Sequence edits to a minibinder against a Gemmata TIGR03067 domain-containing protein

The target was a TIGR03067 domain-containing protein from Gemmata.

Target sequence: MFSAVLVASLFAPAADLNEAARKELKALEGDWVLVSTVISGTERDLPEDEQITVSVTGTKFTFGKFGDGEVTALDPSTSPKIVDFKMLRKPESGVTNEAIFKVEKDALTVVVYLGEGSRRPANFDAATEKESQTAKFVLKRVKK

Starting binder sequence: SEDELENFVDFFALLFRGLVKKKDRPILKRRVMKAVTKELEANGTIHSSKVISIVNEEIEKIKAAAGQ

In silico complex, binder last:
């Protein structure tokens, strides 16, 4: 009995992100438009009719009709800030993606390794090499 | 949805479709879908980096046939 309180604390849900991470996610909530990409060295500015809306609600996000995902970890105290997410639809369901991000005014930049295994990008230029298996996504916030 | 694979391929094909002429975009999608399906049948899974590699290979083939 005397260990019941301590044991309950040890089994507290790990699903709760810490307060700094929750605050960061709250600031990311809403709609964003994907406007440019760098994917394994291939750079594109997306024309308006090819831009994709990304919607963030809580820990979940959607990217148009193409899929949805869930943030599983976020640490805003690192430089660069880190975020991990899983895709929720096949064929990628359950795959954890390790990424870095930054927010600059109305721009969200995410760099993510898309290959096999675990690998967090070291910087925001990591996607510029042809064989990097890394993508950089630049999104702009949708105003009202 | 059972169309999850097509949506997955459509995402990557959309991101790269500006690199081919408009008339070639259906050809690109068809070839990428075929190659991704073959990879899934062989390996049971596919990563986004492999899909991207397939997209780039098919773009290069289309460019070579058109602009040699």
């Amino acid at each position: 009995m005397f260990s019941a309180v301590l044991v309950a604390s040890l089994f507290a849900p790990a699903a709760d992100l810490n307060e700094a991470a929750r605050k960061e996610l709250k600031a990311l909530e809403g709609d964003w438009v994907l406007v440019s990409t760098v994917i394994s060295g291939t750079e594109r500015d997306l024309p308006e009719d090819e831009q994709i809306t990304v919607s963030v609600t809580g820990t979940k996000f959607t990217f148009g009709k193409f899929g949805d995902g869930e943030v599983t970890a976020l640490d805003p105290s690192t430089s660069p800030k880190i975020v991990d997410f899983k895709m929720l639809r096949k064929p990628e369901s359950g795959v954890t993606n390790e990424a870095i991000f930054k927010v600059e005014k109305d721009a969200l930049t995410v760099v993510v390794y898309l290959g096999e295994g675990s690998r967090r990008p070291a910087n925001f230029d990591a996607a510029t090499e042809k064989e990097s298996q890394t993508a950089k996504f630049v999104l702009k916030r949708v105003k009202k | 949805s059972e169309d999850e694979l097509e949506n997955f391929v459509d995402f990557f094909a959309l991101l790269f479709r500006g690199l081919v002429k408009k008339k070639d975009r259906p050809i690109l999608k068809r070839r990428v879908m075929k190659a991704v399906t073959k990879e899934l049948e062989a390996n049971g899974t596919i990563h986004s980096s492999k899909v991207i590699s397939i997209v780039n290979e098919e773009i290069e083939k289309i460019k070579a046939a058109a602009g040699q």

All structures and binding outcomes were computed, and none was tested by experiment.

Variant L5F gave a predicted loss of affinity against the starting design. Binder Leu5, in helix 1, had rested against target Pro91. With phenylalanine no reliable complex was modelled, perhaps because the ring was too bulky beside this loop.

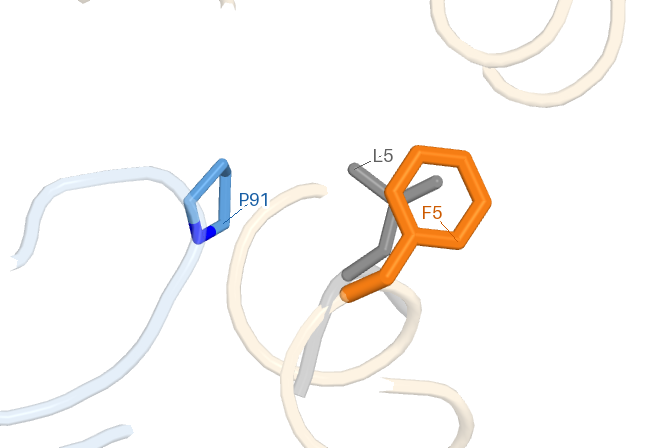
Binder edit L5F beside target Pro91, with the old side chain gray, the new one orange and target residues blue. Only one of the repeated predictions is pictured each time, with dashes for its possible hydrogen bonds; the text goes by what most predictions agree on, which may be fewer bonds.

Variant S49K was predicted to be strongly affinity-lowering. Ser49, in helix 3, had touched target Leu114 and Gln133, hydrogen bonding to Gln133 and, backbone to backbone, to Leu114. The variant could not be placed with confidence, suggesting that lysine did not fit so close an approach.

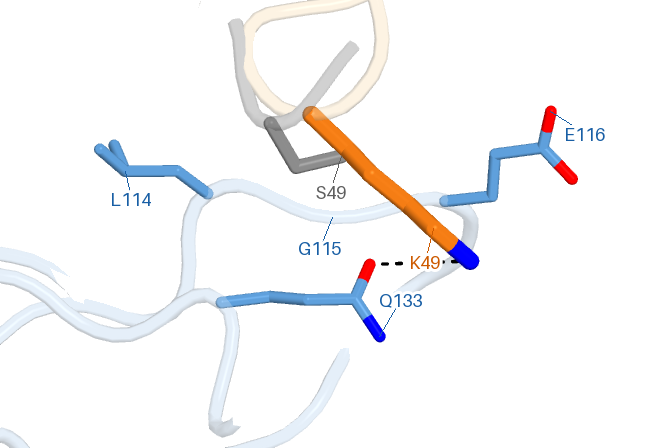
Edit S49K with target Leu114, Gly115, Glu116 and Gln133.

For the S48D variant, predicted affinity declined sharply. The neighboring Ser48 had hydrogen bonded to target Glu92 and lain against Leu114. No dependable pose emerged, plausibly because aspartate and Glu92 repelled each other.

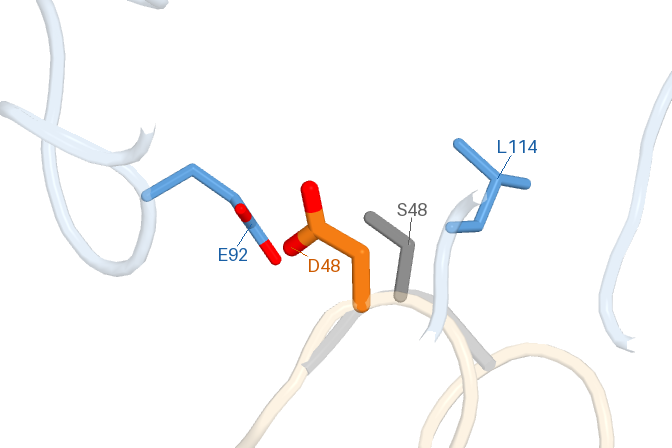
Edit S48D, overlaid on the earlier pose, with target Glu92 and Leu114.

Combining F8V, L15Q and N56S produced a predicted loss of affinity. In helix 1, Phe8 had covered target Pro91 and Glu92, whereas valine touched Arg89. Gln15 kept leucine's contact with target Ile39 and hydrogen bonded to Thr37, but lost a backbone hydrogen bond to Arg44. Position 56, in helix 3, made no lasting contact either way. Reduced nonpolar burial may have outweighed the gains, though no edit could be singled out.

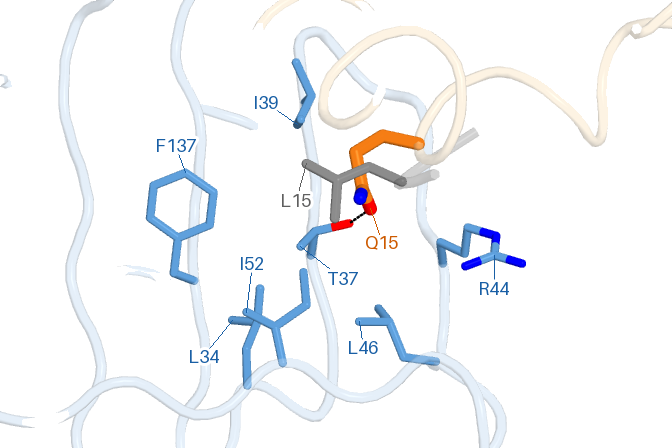
Edit L15Q with target residues including Thr37, Ile39 and Arg44.

Variant F11V was classed as strongly affinity-lowering in the prediction. Phe11, in helix 1, had sat against target Ile52, Phe63 and Phe66. Valine yielded no credible complex and was probably too short to fill this largely aromatic patch.

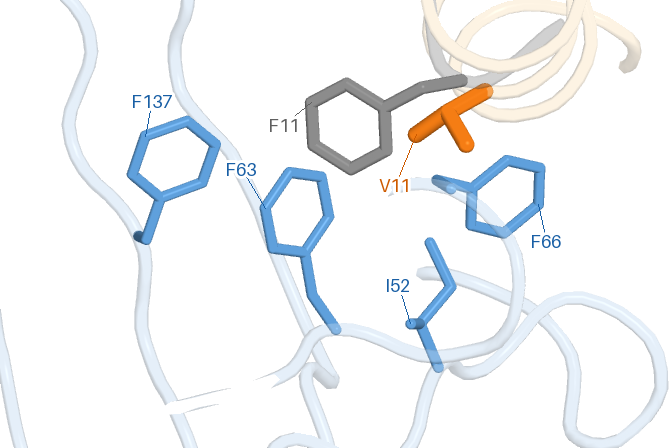
Edit F11V, overlaid on the earlier pose, with target Ile52, Phe63, Phe66 and Phe137.

With L5K, L15A and N56S together, modelled affinity fell steeply. The binding mode became uncertain. Two leucines that had contacted target Pro91 and Ile39 gave way to a charged residue and a very small one, either of which could have weakened hydrophobic packing.

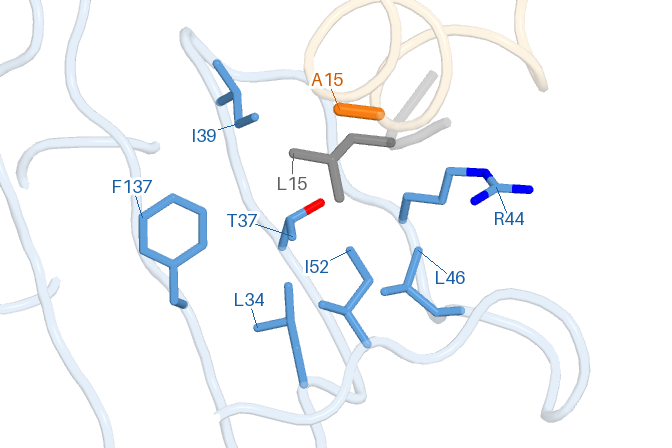
Edit L15A with target residues including Ile39 and Arg44.

The design carrying E4Q, F11I and I46Y showed a large predicted loss. Glu4, in helix 1, had touched target Arg89, and loop residue Ile46 had touched Pro91. No reliable pose remained. Given the F11V result, removing the ring at position 11 may have been sufficient, although the other edits could have contributed.

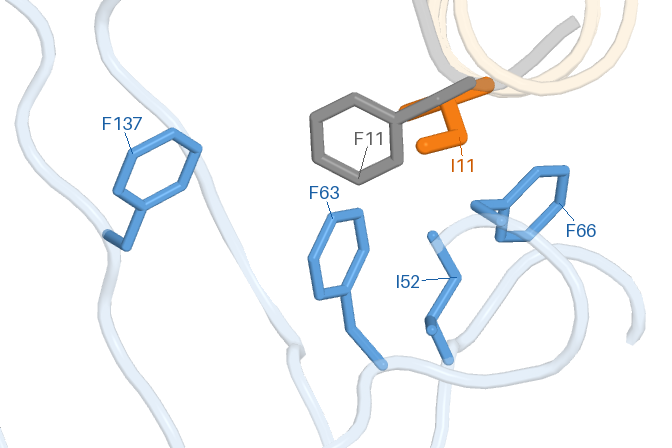
Edit F11I, overlaid on the earlier pose, with target Ile52, Phe63, Phe66 and Phe137.

The combination of L15F, R17H and G18F, all in helix 1, was predicted to be strongly affinity-enhancing. Leu15 had packed only against target Ile39, but Phe15 also reached Leu34, Thr37 and Leu46. His17 replaced arginine's salt bridge to target Glu50 with hydrogen bonds to Glu50 and Arg44. Gly18 had only grazed Arg44, whereas Phe18 lay against both it and Thr42. Broader coverage of the target's strands probably helped, though the credit could not be divided. This became the best design so far and the basis for further edits.

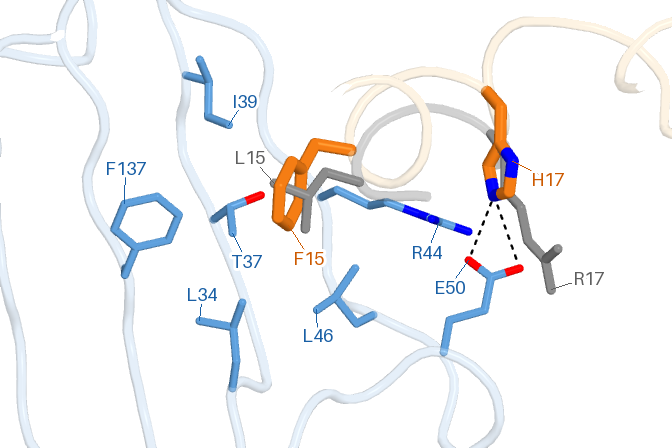
Edits L15F and R17H with target Leu34, Thr37, Ile39, Arg44, Leu46, Glu50 and Phe137.

When E4V, L19F and S49V were added, predicted affinity dropped sharply. Binder Glu4 and Leu19 had made only glancing contacts, while Ser49 had hydrogen bonded to target Leu114 and Gln133. The complex was no longer modelled confidently. Losing the small, polar serine was a plausible cause, consistent with S49K, but was not isolated here.

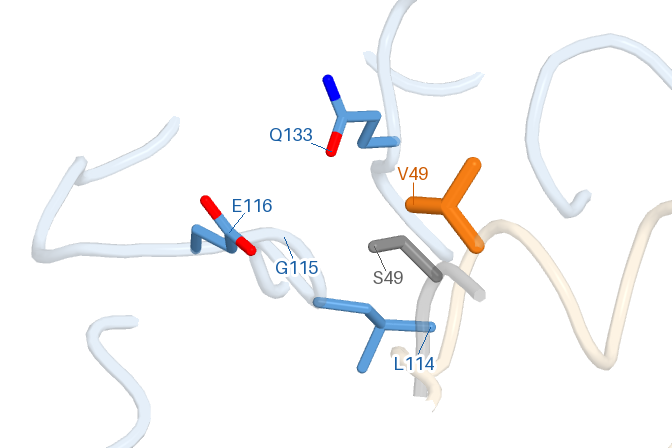
Edit S49V with target Leu114, Gly115, Glu116 and Gln133.

Variant I52M brought a large predicted loss of affinity. Binder Ile52, in helix 3, had packed against target Ile39. Methionine gave no dependable pose despite also being nonpolar, suggesting that side-chain shape mattered here.

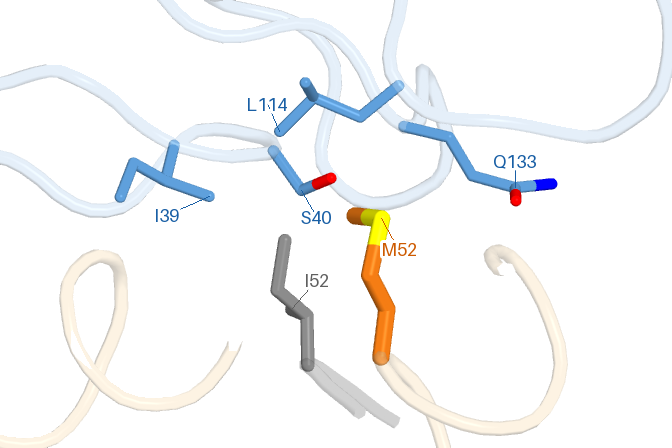
Edit I52M with target Ile39, Ser40, Leu114 and Gln133.

Variant F18Y was computed to be strongly affinity-lowering. Tyrosine stayed against target Arg44 and hydrogen bonded to the Glu43 backbone, but lost phenylalanine's contact with Thr42. Binder Ile46 also left target Pro91. The hydroxyl may have shifted the fit, though these changes hardly explained so large a drop.

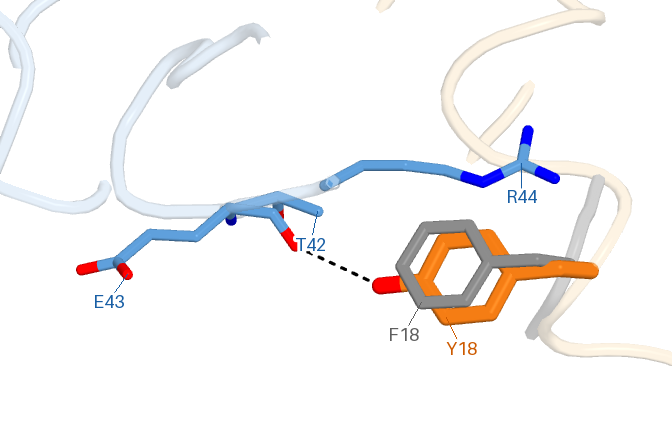
Edit F18Y with target Thr42, Glu43 and Arg44.

For the variant with H47L, S49D and I52V, predicted affinity declined steeply. The replaced residues had contacted target Glu116 (His47), Leu114 and Gln133 (Ser49), and Ile39 (Ile52). No credible complex was obtained. Positions 49 and 52 had each proved sensitive alone, so either edit could have been responsible, and H47L could not be judged separately.

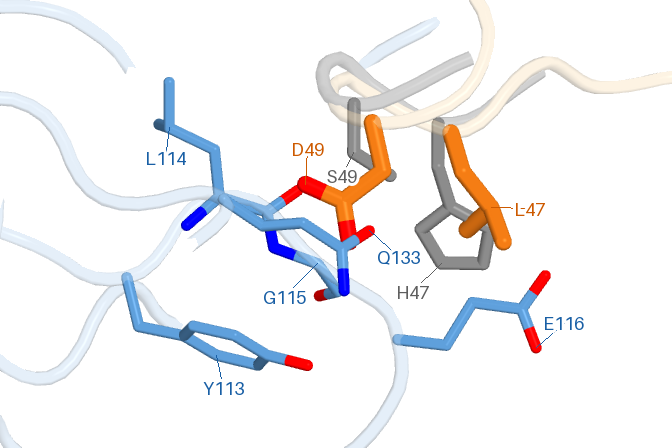
Edits S49D and H47L, overlaid on the earlier pose, with target residues including Leu114, Glu116 and Gln133.

Variant H47Y gave a predicted gain of affinity. In the loop before helix 3, histidine had touched only target Glu116, whereas tyrosine also reached Val95. Binder Ser49 gained a hydrogen bond to the target Leu114 backbone and Leu5 regained contact with Pro91, although Phe11 lost a contact with Phe137. The larger ring may have seated this end of the binder more firmly. The edit was kept in the new best design so far.

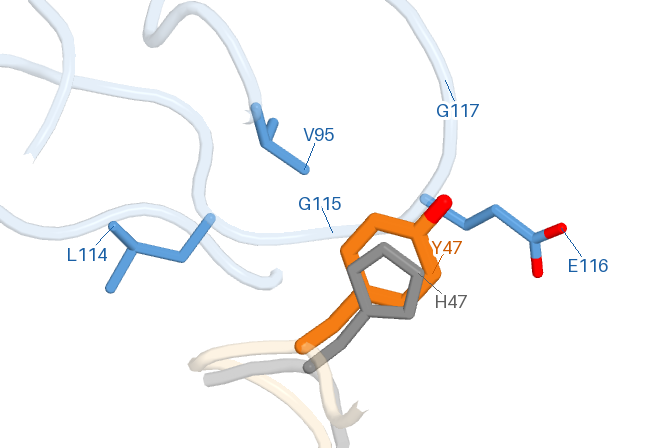
Edit H47Y with target Val95, Leu114, Gly115, Glu116 and Gly117.

Variant F15K was predicted to be strongly affinity-lowering. Phe15 had nestled among target Leu34, Thr37, Ile39, Leu46 and Phe137. Lysine left the pose uncertain, probably because this mostly nonpolar site favored a large hydrophobic group and accommodated charge poorly.

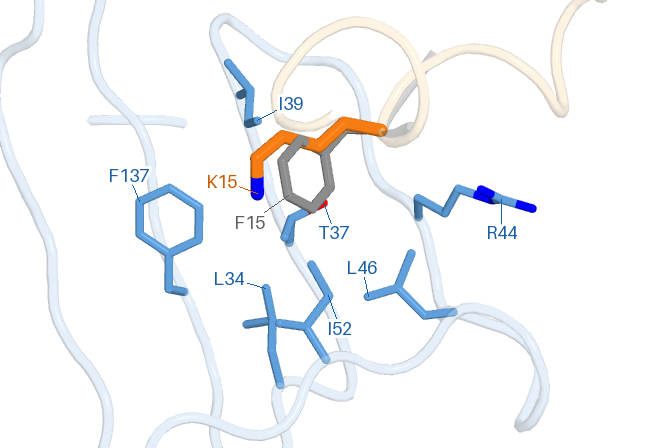
Edit F15K, overlaid on the earlier pose, with target residues including Leu34, Thr37, Ile39, Leu46 and Phe137.

For the N56K variant, predicted affinity held roughly steady. Asn56 had lacked a lasting target contact, and lysine reached the backbone of target Ser40. This hydrogen bond, probably solvent-exposed, brought no clear benefit, and the edit was not kept.

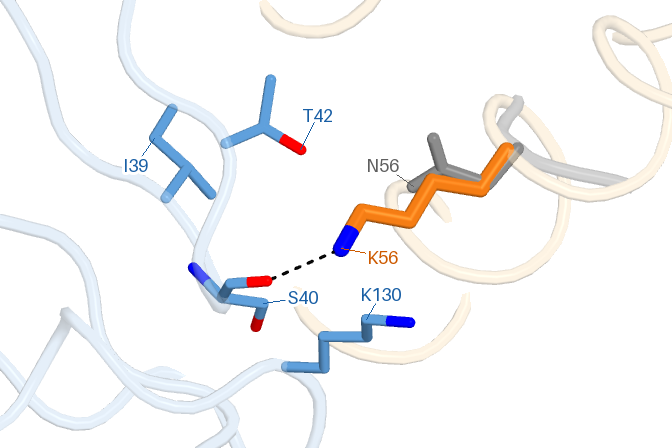
Edit N56K with target Ile39, Ser40, Thr42 and Lys130.

Variant K38E gave approximate parity in predicted affinity. Neither residue at this helix 2 position made a persistent target contact, which likely explained why charge reversal was tolerated. The edit was not retained.

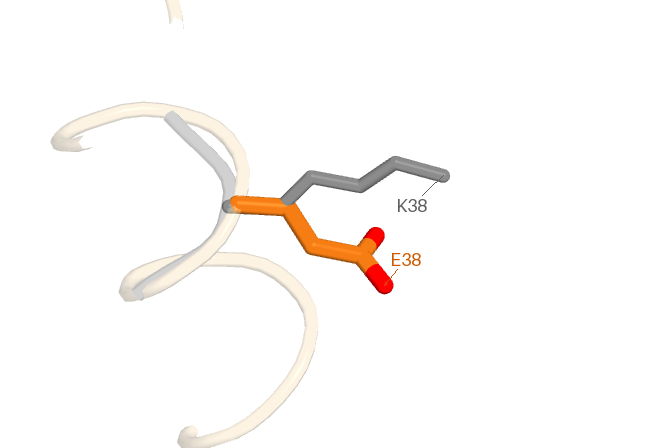
Edit K38E, with no target residue near enough to be drawn.

Variant L19P was classed as strongly affinity-lowering in the prediction. Leu19 had only brushed target Thr42, yet no reliable complex formed with proline. Lacking a backbone amide hydrogen, proline may have distorted helix 1 next to its binding residues.

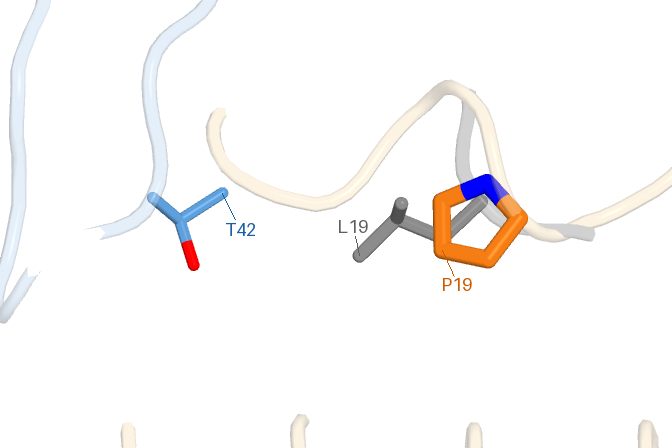
Edit L19P, overlaid on the earlier pose, with target Thr42.

The best design overall carried L15F, R17H, G18F and H47Y. Its interface was modelled confidently, and it was predicted to bind far better than the starting design.

Final binder sequence: SEDELENFVDFFALFFHFLVKKKDRPILKRRVMKAVTKELEANGTIYSSKVISIVNEEIEKIKAAAGQ

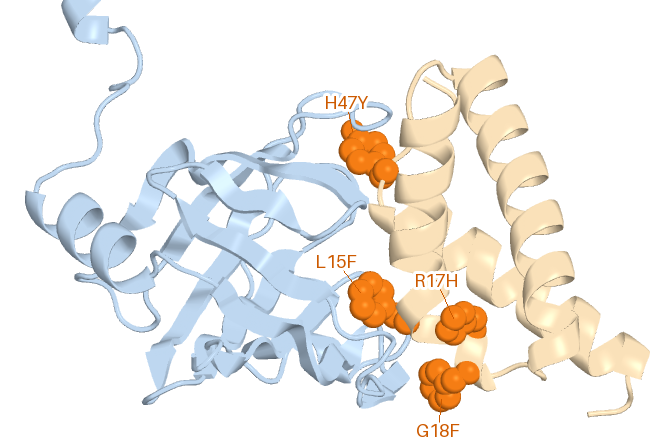
The final complex, with the target pale blue, the binder pale orange and side chains differing from the start as orange spheres.

The predictions favored a binder whose first helix laid aromatic rings on the target's strands: Phe11 against Ile52, Phe63 and Phe66, Phe15 in the patch around Ile39, and Phe18 against Thr42 and Arg44. Binder His17 accompanied these with hydrogen bonds to target Arg44 and Glu50, though its own contribution was not isolated, and Leu5 and Phe8 covered target Pro91. Around the start of helix 3, the models preferred Tyr47 against target Val95 and Glu116, small uncharged serines at 48 and 49 beside Leu114, and isoleucine at 52 against Ile39.

The predictions disfavored smaller aliphatic residues at binder position 11, charge at 15, 48 or 49, phenylalanine at 5, tyrosine at 18, proline at 19 and methionine at 52. Positions 38 and 56 tolerated the single edits tried but offered no predicted gain.